The target is nicotinamide N-methyltransferase from Rhabditomorpha.

Target sequence: MTGTTENDNTGEDEKPKDEECAAIEHKDKFNPTAYLNSFYKTASEDTAMQIVLFFLPGILYRLPQKVRSVLDLGAGPTVYLPISLRDRAENIYTSDYAPANRDTLINWIEDKSDFDWDNVCSWIANIEASMETGKQMQNKTRKLMRAVLDVNVHESPVVQSIVWKENEQVQVPDKFQVVSTVFCLEYSCETLEAYFRAVRSACSLIDEGGILIQGGVLDATTYNFGGKTFRCHRLKQAHIIESLKANGMATTAEQGYKFITHDDIFLLVSKKL

Starting minibinder sequence: MNEEQKLFFLKKAVSTAKQLLGESETSVIAVKDGVEEYYSNADNLEEFAKKDSVTMKFKGPDVTIIYTIGNDGVQVKHE

The predicted pose of the binder on its target:
């Protein structure tokens, strides 16, 4: 199996070998700066991110106009999902497995980030026909961020600890009205069995009548950035359907399921039955 | 956006609308040099990419999705 798939937008144009990493090594070896610079610096040139941002309006339209609680499960160092929800969400909780990513999220919330989100914000604003600046969009979103969570989809409980809170009065719910997990579940697993457990963990965080947003890549067995190659689960659409059914989630349009895909990038919405 | 970029998003819009709506009634307004042209389908995306802007309306049973793709960018509305 090669170190990359045909859908991997991260290119290597030289001969030096990447460091080979297991999925569990995300905890200690994930470089947030390299990740953001590889995939989010020029969203207009990153096909995978363009596809996700282009799909989001159709998925987000299916959410209630007001959403009291959103968990961004396994966000990595990214905040595009909270930004896209800034006009619907009342309380946003973000999370990741890797401490370096959680530190990056906290730095962004506190307006201390070195990474410039303006290009991504411009894409979102243009798609929405919004006249807001990237600064206005980010500041609005920051006001909705309640906590950063340490999570592990392979553990029970999934939420391991709260690493940052907006203030002492913040309560982190046990379950969320919307759980979003994009580029997370297949990248946290190396086997189908681990993937099914990770989906069960994600679904356990969804409140009654709640909604899952899941996105990712099909058929990839690795991805790479910053001189490292991480192994992941080779995901098929059939596995997605099977895992959702097993967890009482919608798998047909009539039940409240939609699936969008292009070039092996997918985004779905599913209601909890 | 240039012609190549516009074609990319025109194709994405048609594909996305089909995936979200299934069958839909299609109407298109294309604008070049201030002149509007009207079409009842989205079959000729290469010619649409040469226009200043193209608005594609896909009317489904429960929702209408409207994409505007032009020199100034991409917009998406749901009605």
């Amino acid at each position: 199996m090669t170190g990359t798939t045909e859908n991997d937008n991260t290119g290597e144009d030289e001969k030096p070998k990447d460091e080979e990493c297991a999925a569990i090594e995300h905890k200690d070896k994930f470089n947030p700066t390299a990740y953001l610079n590889s995939f989010y610096k020029t969203a207009s040139e990153d096909t995978a991110m363009q596809i996700v941002l282009f799909f989001l309006p159709g998925i987000l339209y299916r959410l209630p106009q007001k959403v009291r609680s959103v968990l961004d499960l396994g966000a990595g160092p990214t905040v595009y999902l909270p930004i896209s929800l800034r006009d619907r969400a009342e309380n946003i909780y973000t999370s990741d497995y890797a401490p370096a990513n959680r530190d990056t999220l906290i730095n962004w919330i506190e307006d201390k980030s070195d990474f410039d989100w303006d290009n991504v914000c411009s894409w979102i604003a243009n798609i929405e026909a919004s006249m807001e600046t990237g600064k206005q969009m980010q500041n609005k979103t920051r006001k909705l961020m309640r906590a950063v969570l340490d999570v592990n989809v392979h553990e029970s409980p999934v939420v391991q600890s709260i690493v940052w809170k907006e203030n002492e009065q913040v309560q982190v719910p046990d379950k969320f009205q919307v759980v979003s997990t994009v580029f997370c579940l297949e990248y946290s697993c190396e086997t189908l069995e681990a993937y099914f457990r990770a989906v069960r963990s994600a679904c356990s965080l969804i409140d009654e009548g709640g909604i899952l947003i899941q996105g990712g890549v099909l058929d990839a067995t690795t991805y790479n950035f910053g001189g490292k190659t991480f192994r992941c689960h080779r995901l098929k659409q059939a596995h997605i359907i099977e895992s959702l059914k097993a967890n009482g989630m919608a798998t047909t349009a009539e039940q409240g399921y939609k699936f969008i895909t292009h070039d092996d990038i997918f985004l779905l919405v599913s209601k909890k039955l | 956006m240039n012609e190549e970029q516009k074609l990319f998003f025109l194709k994405k819009a048609v594909s996305t609308a089909k995936q979200l709506l299934g069958e839909s009634e299609t109407s298109v307004i294309a604008v070049k040099d201030g002149v509007e042209e009207y079409y009842s389908n989205a079959d000729n995306l290469e010619e649409f990419a040469k226009k200043d802007s193209v608005t594609m309306k896909f009317k489904g049973p429960d929702v209408t999705i409207i994409y505007t793709i032009g020199n100034d960018g991409v917009q998406v509305k749901h009605e």

All structures and effects described here are computed predictions, and none has been checked by experiment.

## Mutant 1

What does Leu20Ala + Val74Pro do to the starting binder, the first baseline?

Result: The modelled interaction gets much weaker, with no reliable pose. In the baseline, Leu20 in the binder's first helix rests on target Gly58 and Ile260, while Val74 in its fifth strand touches target Phe54 and hydrogen-bonds through its backbone to Asn126 and Ile127. Alanine offers less packing surface, and proline cannot donate a backbone hydrogen bond, so either could be responsible.

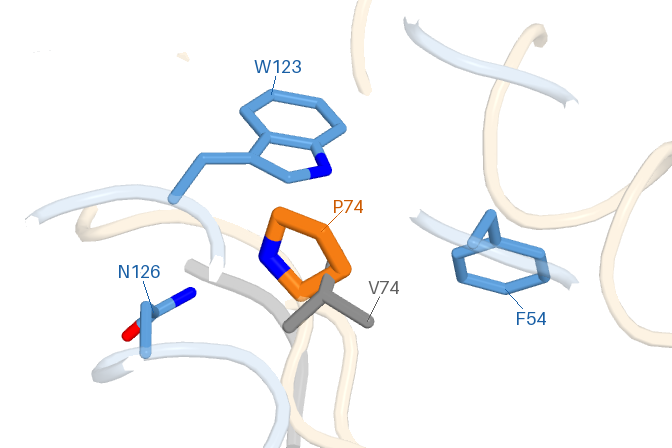
Val74Pro near target Phe54, Trp123 and Asn126, with the old side chain gray, the new one orange and target residues blue. Here and below, any dashes link polar atoms that lie close in one sampled model; only those that persist from model to model count as bonds in the text.

## Mutant 2

How does the binder fare with Gln19Trp in its first helix?

Result: The predicted interaction weakens sharply. Gln19 lies against target Ile260 and hydrogen-bonds to the backbone of Thr261. The mutant cannot be placed with confidence, perhaps because a rigid indole cannot reproduce the fit of glutamine's slender chain and amide.

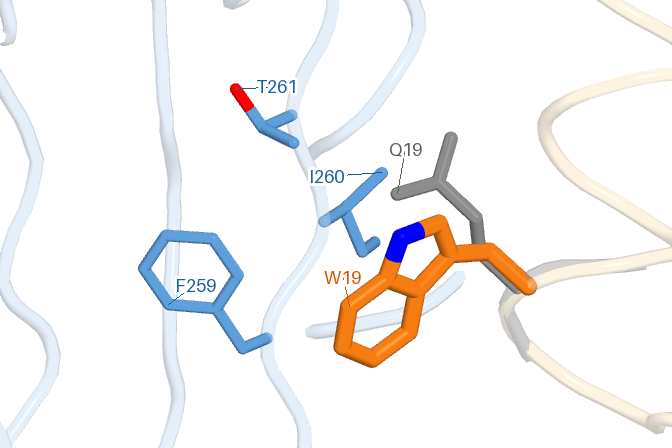
Gln19Trp laid onto the baseline pose, beside target Phe259, Ile260 and Thr261.

## Mutant 3

What happens with Leu20Tyr, one position along?

Result: The modelled interaction becomes far weaker, and the pose is uncertain. Besides touching target Gly58 and Ile260, Leu20 makes a backbone hydrogen bond to Lys258. A longer ring with a polar tip may not fit where leucine sits.

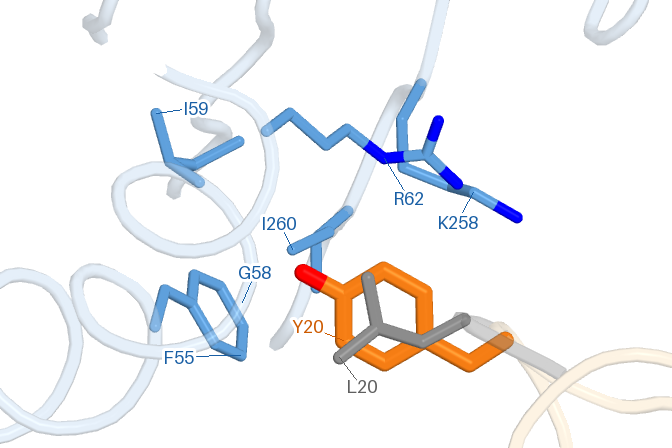
Leu20Tyr among target residues including Gly58, Lys258 and Ile260.

## Mutant 4

What is the effect of Gln19Ser + His78Thr?

Result: The pair greatly weakens the modelled interaction, leaving no dependable pose. Serine may be too short to reach target Thr261 as Gln19 does. In the binder's fifth strand, threonine replaces a ring that covers target Pro57, Gly58 and Tyr61. The two effects cannot be separated.

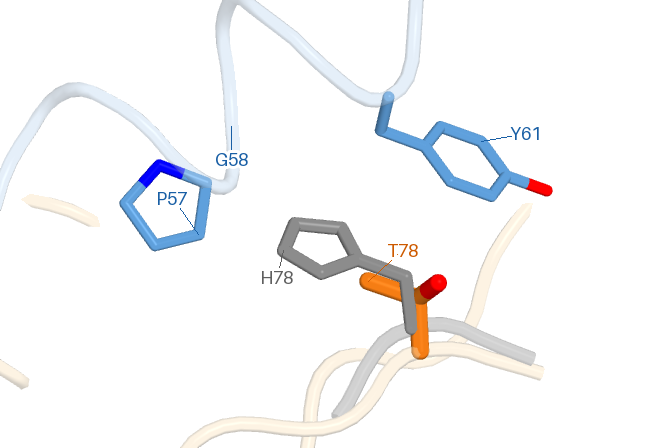
His78Thr laid onto the baseline pose, with target Pro57, Gly58 and Tyr61.

## Mutant 5

How does Ser15Glu + Gln19Arg, both in the first helix, compare with the baseline?

Result: It is much weaker in the model, which finds no convincing pose. Binder Ser15 only grazes target His262, whereas Gln19 engages Ile260 and Thr261. Longer, charged side chains may crowd this target strand. Every mutant lacking Gln19 so far loses ground, although only tryptophan is tried alone.

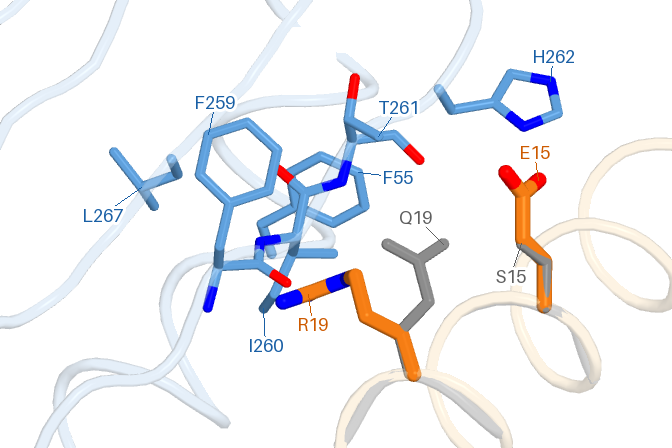
Ser15Glu + Gln19Arg laid onto the baseline pose, near target Ile260, Thr261 and His262.

## Mutant 6

What does Phe9Trp do, earlier in the same helix?

Result: The modelled interaction gets stronger, and this mutant becomes the baseline. Phe9 sits against target Phe54 and Trp123. Tryptophan keeps both partners and also reaches Gln50, while binder Val76 gains contact with Phe54. The broader ring probably covers this aromatic patch more fully.

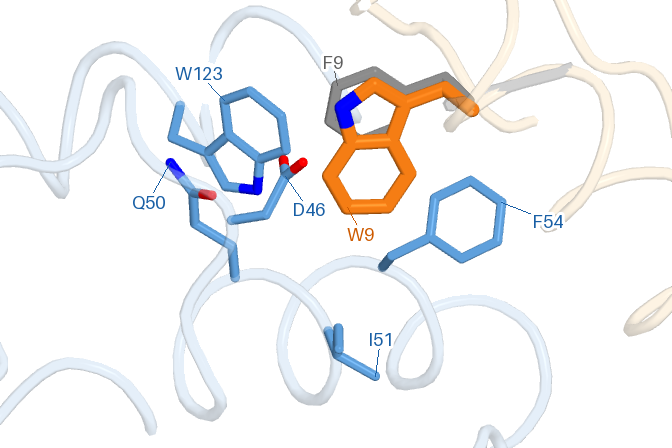
Phe9Trp with target Asp46, Gln50, Ile51, Phe54 and Trp123.

## Mutant 7

What follows from Trp9Lys + Gln75Arg?

Result: The predicted interaction is far weaker, with no trustworthy pose. Lysine removes the binder's ring from target Gln50, Phe54 and Trp123. Gln75, in the fifth strand, merely brushes target Asn126, Ile127 and Ala129. Position 9 has more to lose, but this pair alone cannot settle the cause.

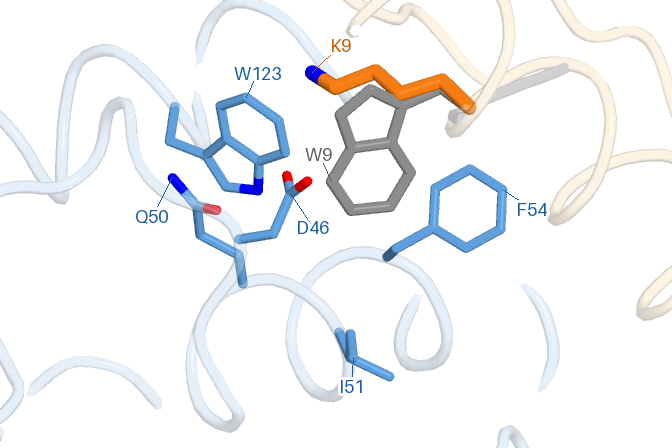
Trp9Lys laid onto the baseline pose, near target Gln50, Phe54 and Trp123.

## Mutant 8

And Trp9Lys on its own?

Result: Again the modelled interaction weakens greatly and the pose is unresolved, so lysine is enough to explain the previous loss. A flexible, charged chain is probably a poor substitute for a flat ring against target Phe54 and Trp123. Trp9 stays.

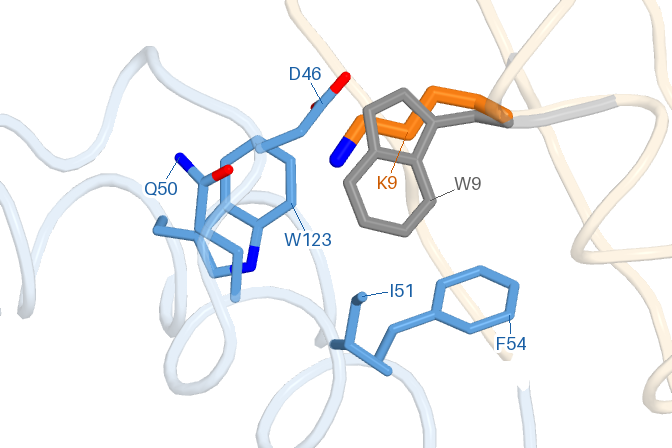
Trp9Lys alone, laid onto the baseline pose beside target Ile51, Phe54 and Trp123.

## Mutant 9

How does the fifth strand respond to Val74Phe?

Result: The interaction gets much weaker in the model. Val74 touches target Phe54 and shares a backbone hydrogen bond with Ile127. Phenylalanine contacts Phe54, Trp123 and Ile127, but the backbone bond disappears, as does the contact between binder Val76 and target Phe54. The ring probably pushes the strand out of position.

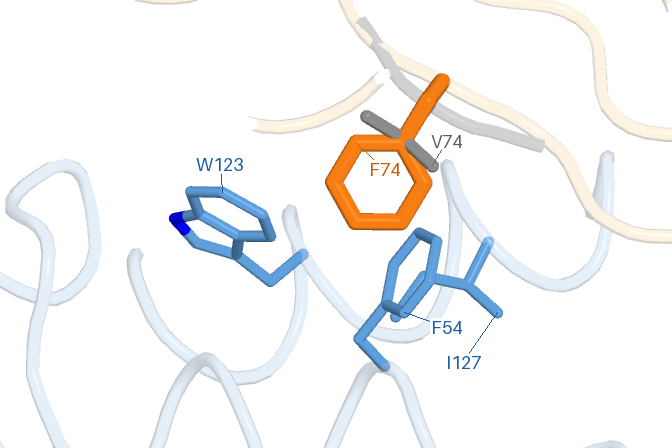
Val74Phe with target Phe54, Trp123 and Ile127.

## Mutant 10

What about Val76Ile, further along that strand?

Result: This mutation strengthens the modelled interaction and is carried forward. Like valine, isoleucine nestles against target Phe54, Pro57 and Ile127 and bonds backbone to backbone with Ile127. Binder Thr16 also gains contact with target Ile260. The extra methylene may fill the hydrophobic space better while retaining the branching that suits a strand.

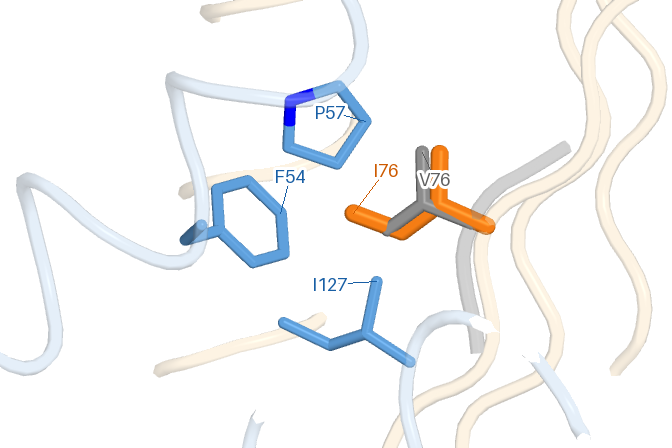
Val76Ile with target Phe54, Pro57 and Ile127.

## Mutant 11

What does Ser40Asn do in a binder loop?

Result: The predicted interaction is essentially unchanged, and the baseline keeps Ser40. Neither residue has any lasting contact with the target, which fits the lack of effect.

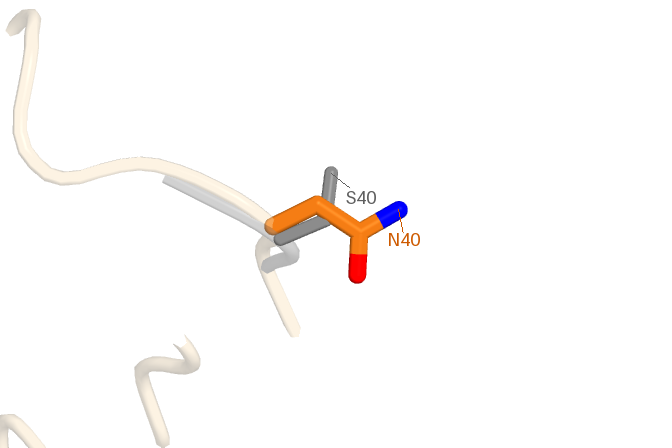
Ser40Asn, with no target residue close enough to be drawn.

## Mutant 12

How does Val63Glu + Gln75Arg fare?

Result: The modelled interaction gets stronger, and both mutations join the baseline. In a binder loop, Glu63 keeps valine's contact with target Tyr61 and adds a salt bridge to Arg62. Arg75, like glutamine, only skims target Asn126, Ile127 and Ala129. Binder His78 also gains a hydrogen bond to the backbone of target Gly58. The charge pairing is a plausible explanation, but neither mutation is tested alone.

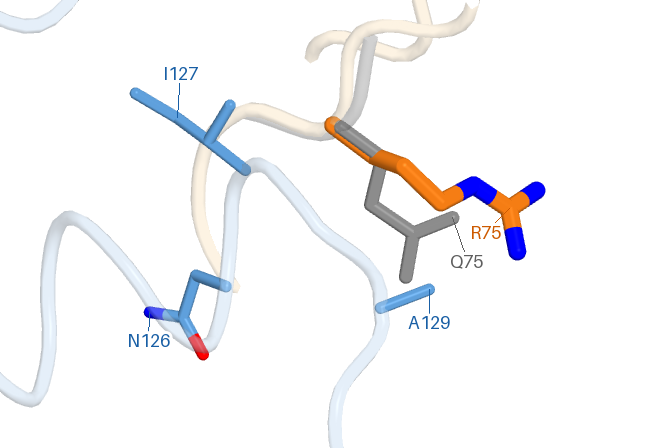
Gln75Arg near target Asn126, Ile127 and Ala129.

## Mutant 13

What happens with His78Trp + Glu79Val at the binder's C-terminus?

Result: The modelled interaction gets weaker. Tryptophan still covers target Pro57, Gly58 and Tyr61, but lacks histidine's hydrogen bond to Gly58. Position 79 hardly meets Tyr61 before or after. Binder Thr16 and Gln19 also lose their packing against target Ile260, and Glu63 against Tyr61. The larger ring may shift the binder, though its effect is not isolated.

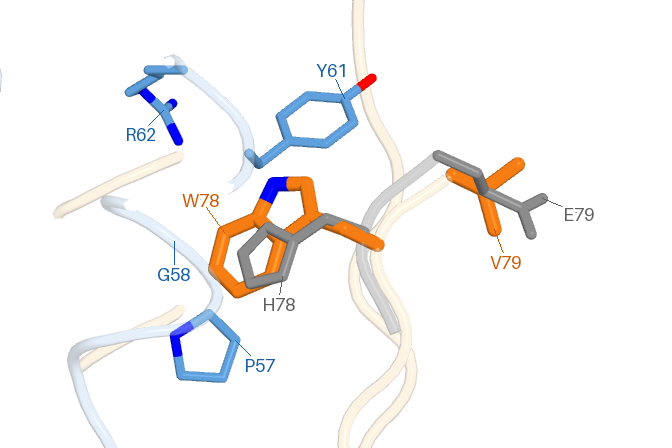
His78Trp + Glu79Val with target Pro57, Gly58, Tyr61 and Arg62.

## Mutant 14

What does Glu79Ile do by itself?

Result: The modelled interaction stays about level, so Glu79 is retained. Where glutamate scarcely touches target Tyr61, isoleucine forms a backbone hydrogen bond to it, with no evident benefit. This tolerance of a branched hydrophobic residue hints that His78Trp causes the previous loss.

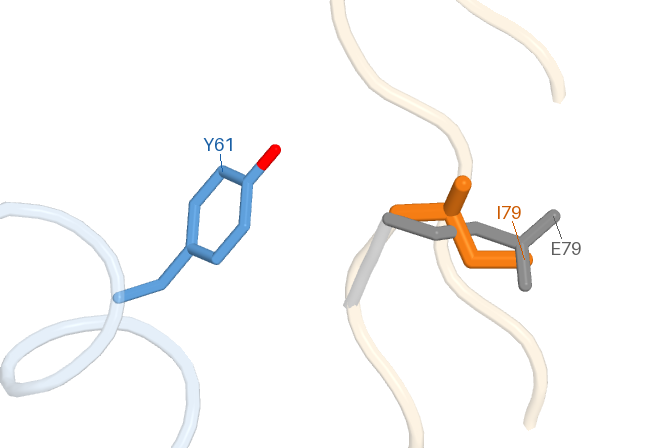
Glu79Ile beside target Tyr61.

## Mutant 15

How does Arg75Lys compare with the baseline?

Result: There is little difference in the predicted interaction, and Arg75 stays. Lysine turns arginine's glancing contacts into a hydrogen bond with target Asn126 and packing against Ala129. These bring no clear gain, perhaps because they lie at the rim of the interface.

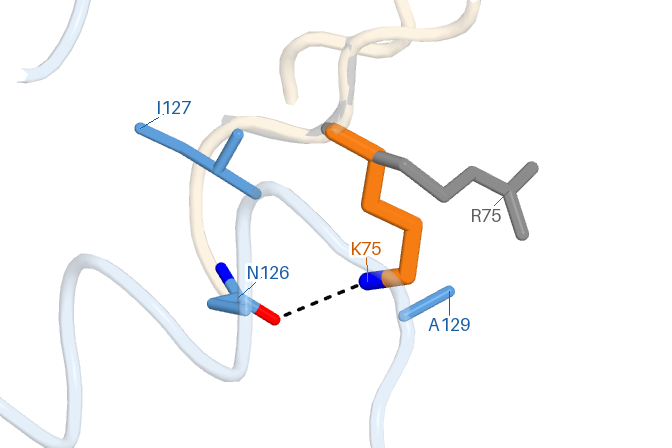
Arg75Lys with target Asn126, Ile127 and Ala129.

## Mutant 16

What is the effect of Lys12Ile in the first helix?

Result: The interaction grows stronger in the model, making this the new baseline. Lys12 lies against target Phe54 and His262 and hydrogen-bonds to His262. Isoleucine gives up that bond but keeps both packing partners. A compact, nonpolar side chain probably suits these rings better than a charge that must shed water.

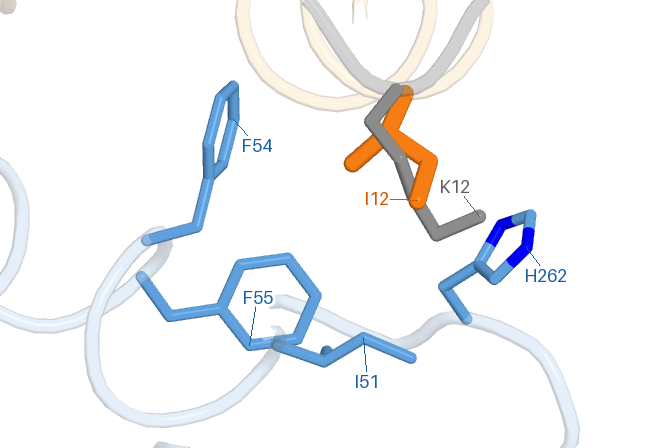
Lys12Ile with target Ile51, Phe54, Phe55 and His262.

## Mutant 17

What follows from Ala13Val + Val74Ser?

Result: The pair weakens the modelled interaction and is not kept. In the binder's helix, Val13 presses against target Phe54, which alanine barely reaches. In its strand, Ser74 preserves the backbone bond to target Ile127 but loses valine's packing on Phe54 and Trp123. That lost cover may be the cause, although crowding by Val13 cannot be excluded.

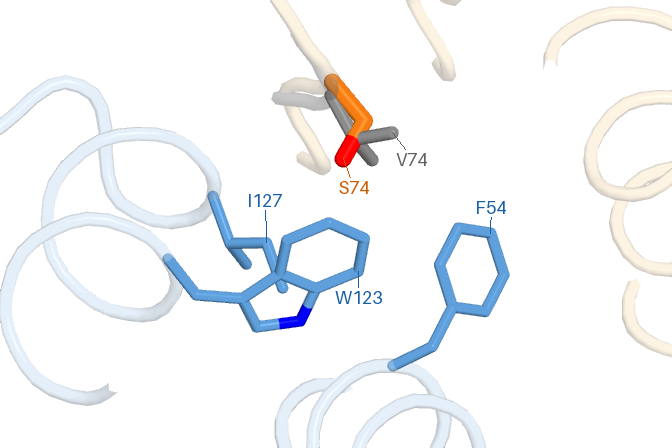
Val74Ser with target Phe54, Trp123 and Ile127.

## The final design

The best design is mutant 16, which carries Phe9Trp + Lys12Ile + Val63Glu + Gln75Arg + Val76Ile. Its modelled interaction is much stronger than that of the starting binder, and its interface is predicted with confidence.

Final sequence: MNEEQKLFWLKIAVSTAKQLLGESETSVIAVKDGVEEYYSNADNLEEFAKKDSVTMKFKGPDETIIYTIGNDGVRIKHE

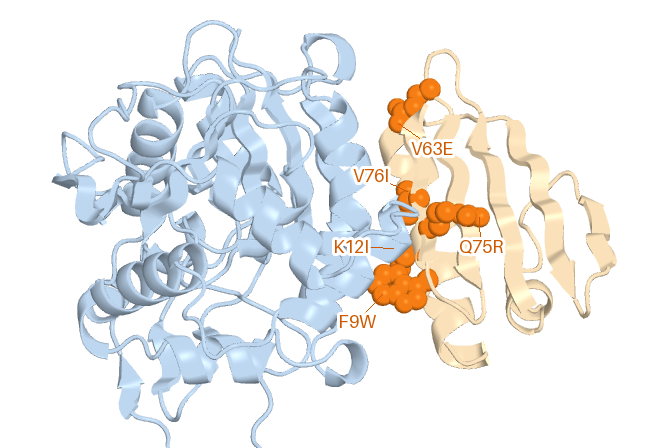
The final complex, with the target pale blue, the binder pale orange and side chains that differ from the start shown as orange spheres.

## What this target wants

The predictions favor close hydrophobic cover around target Phe54, supplied by binder Trp9, Ile12, Tyr67, Val74 and Ile76, with binder Phe8 nearby on target Thr47 and Ile51. Position 9 prefers a broad aromatic ring, while 12 and 76 do well with isoleucine. Position 74 does best with valine, which packs while leaving the binder's strand free to bond with the backbone of target Ile127.

On one flank, binder Thr16, Gln19 and Leu20 meet the target strand from Lys258 to Thr261, and the predictions favor keeping the amide at 19 and the medium-sized aliphatic chain at 20. On another, they favor His78, whose small polar ring both packs and bonds to target Gly58. An acidic residue at binder position 63 complements target Arg62, though its separate benefit is unproven. Binder positions 40, 75 and 79 appear more tolerant.

The predictions argue against lysine at binder position 9 and the bulky rings tried at 19, 20 and 74. With less certainty, because they appear only in pairs, they also disfavor shrinking 19, 20 or 74, placing proline at 74 and replacing His78. Added contacts do not by themselves mean a stronger modelled interaction, especially when they displace existing packing or backbone bonds.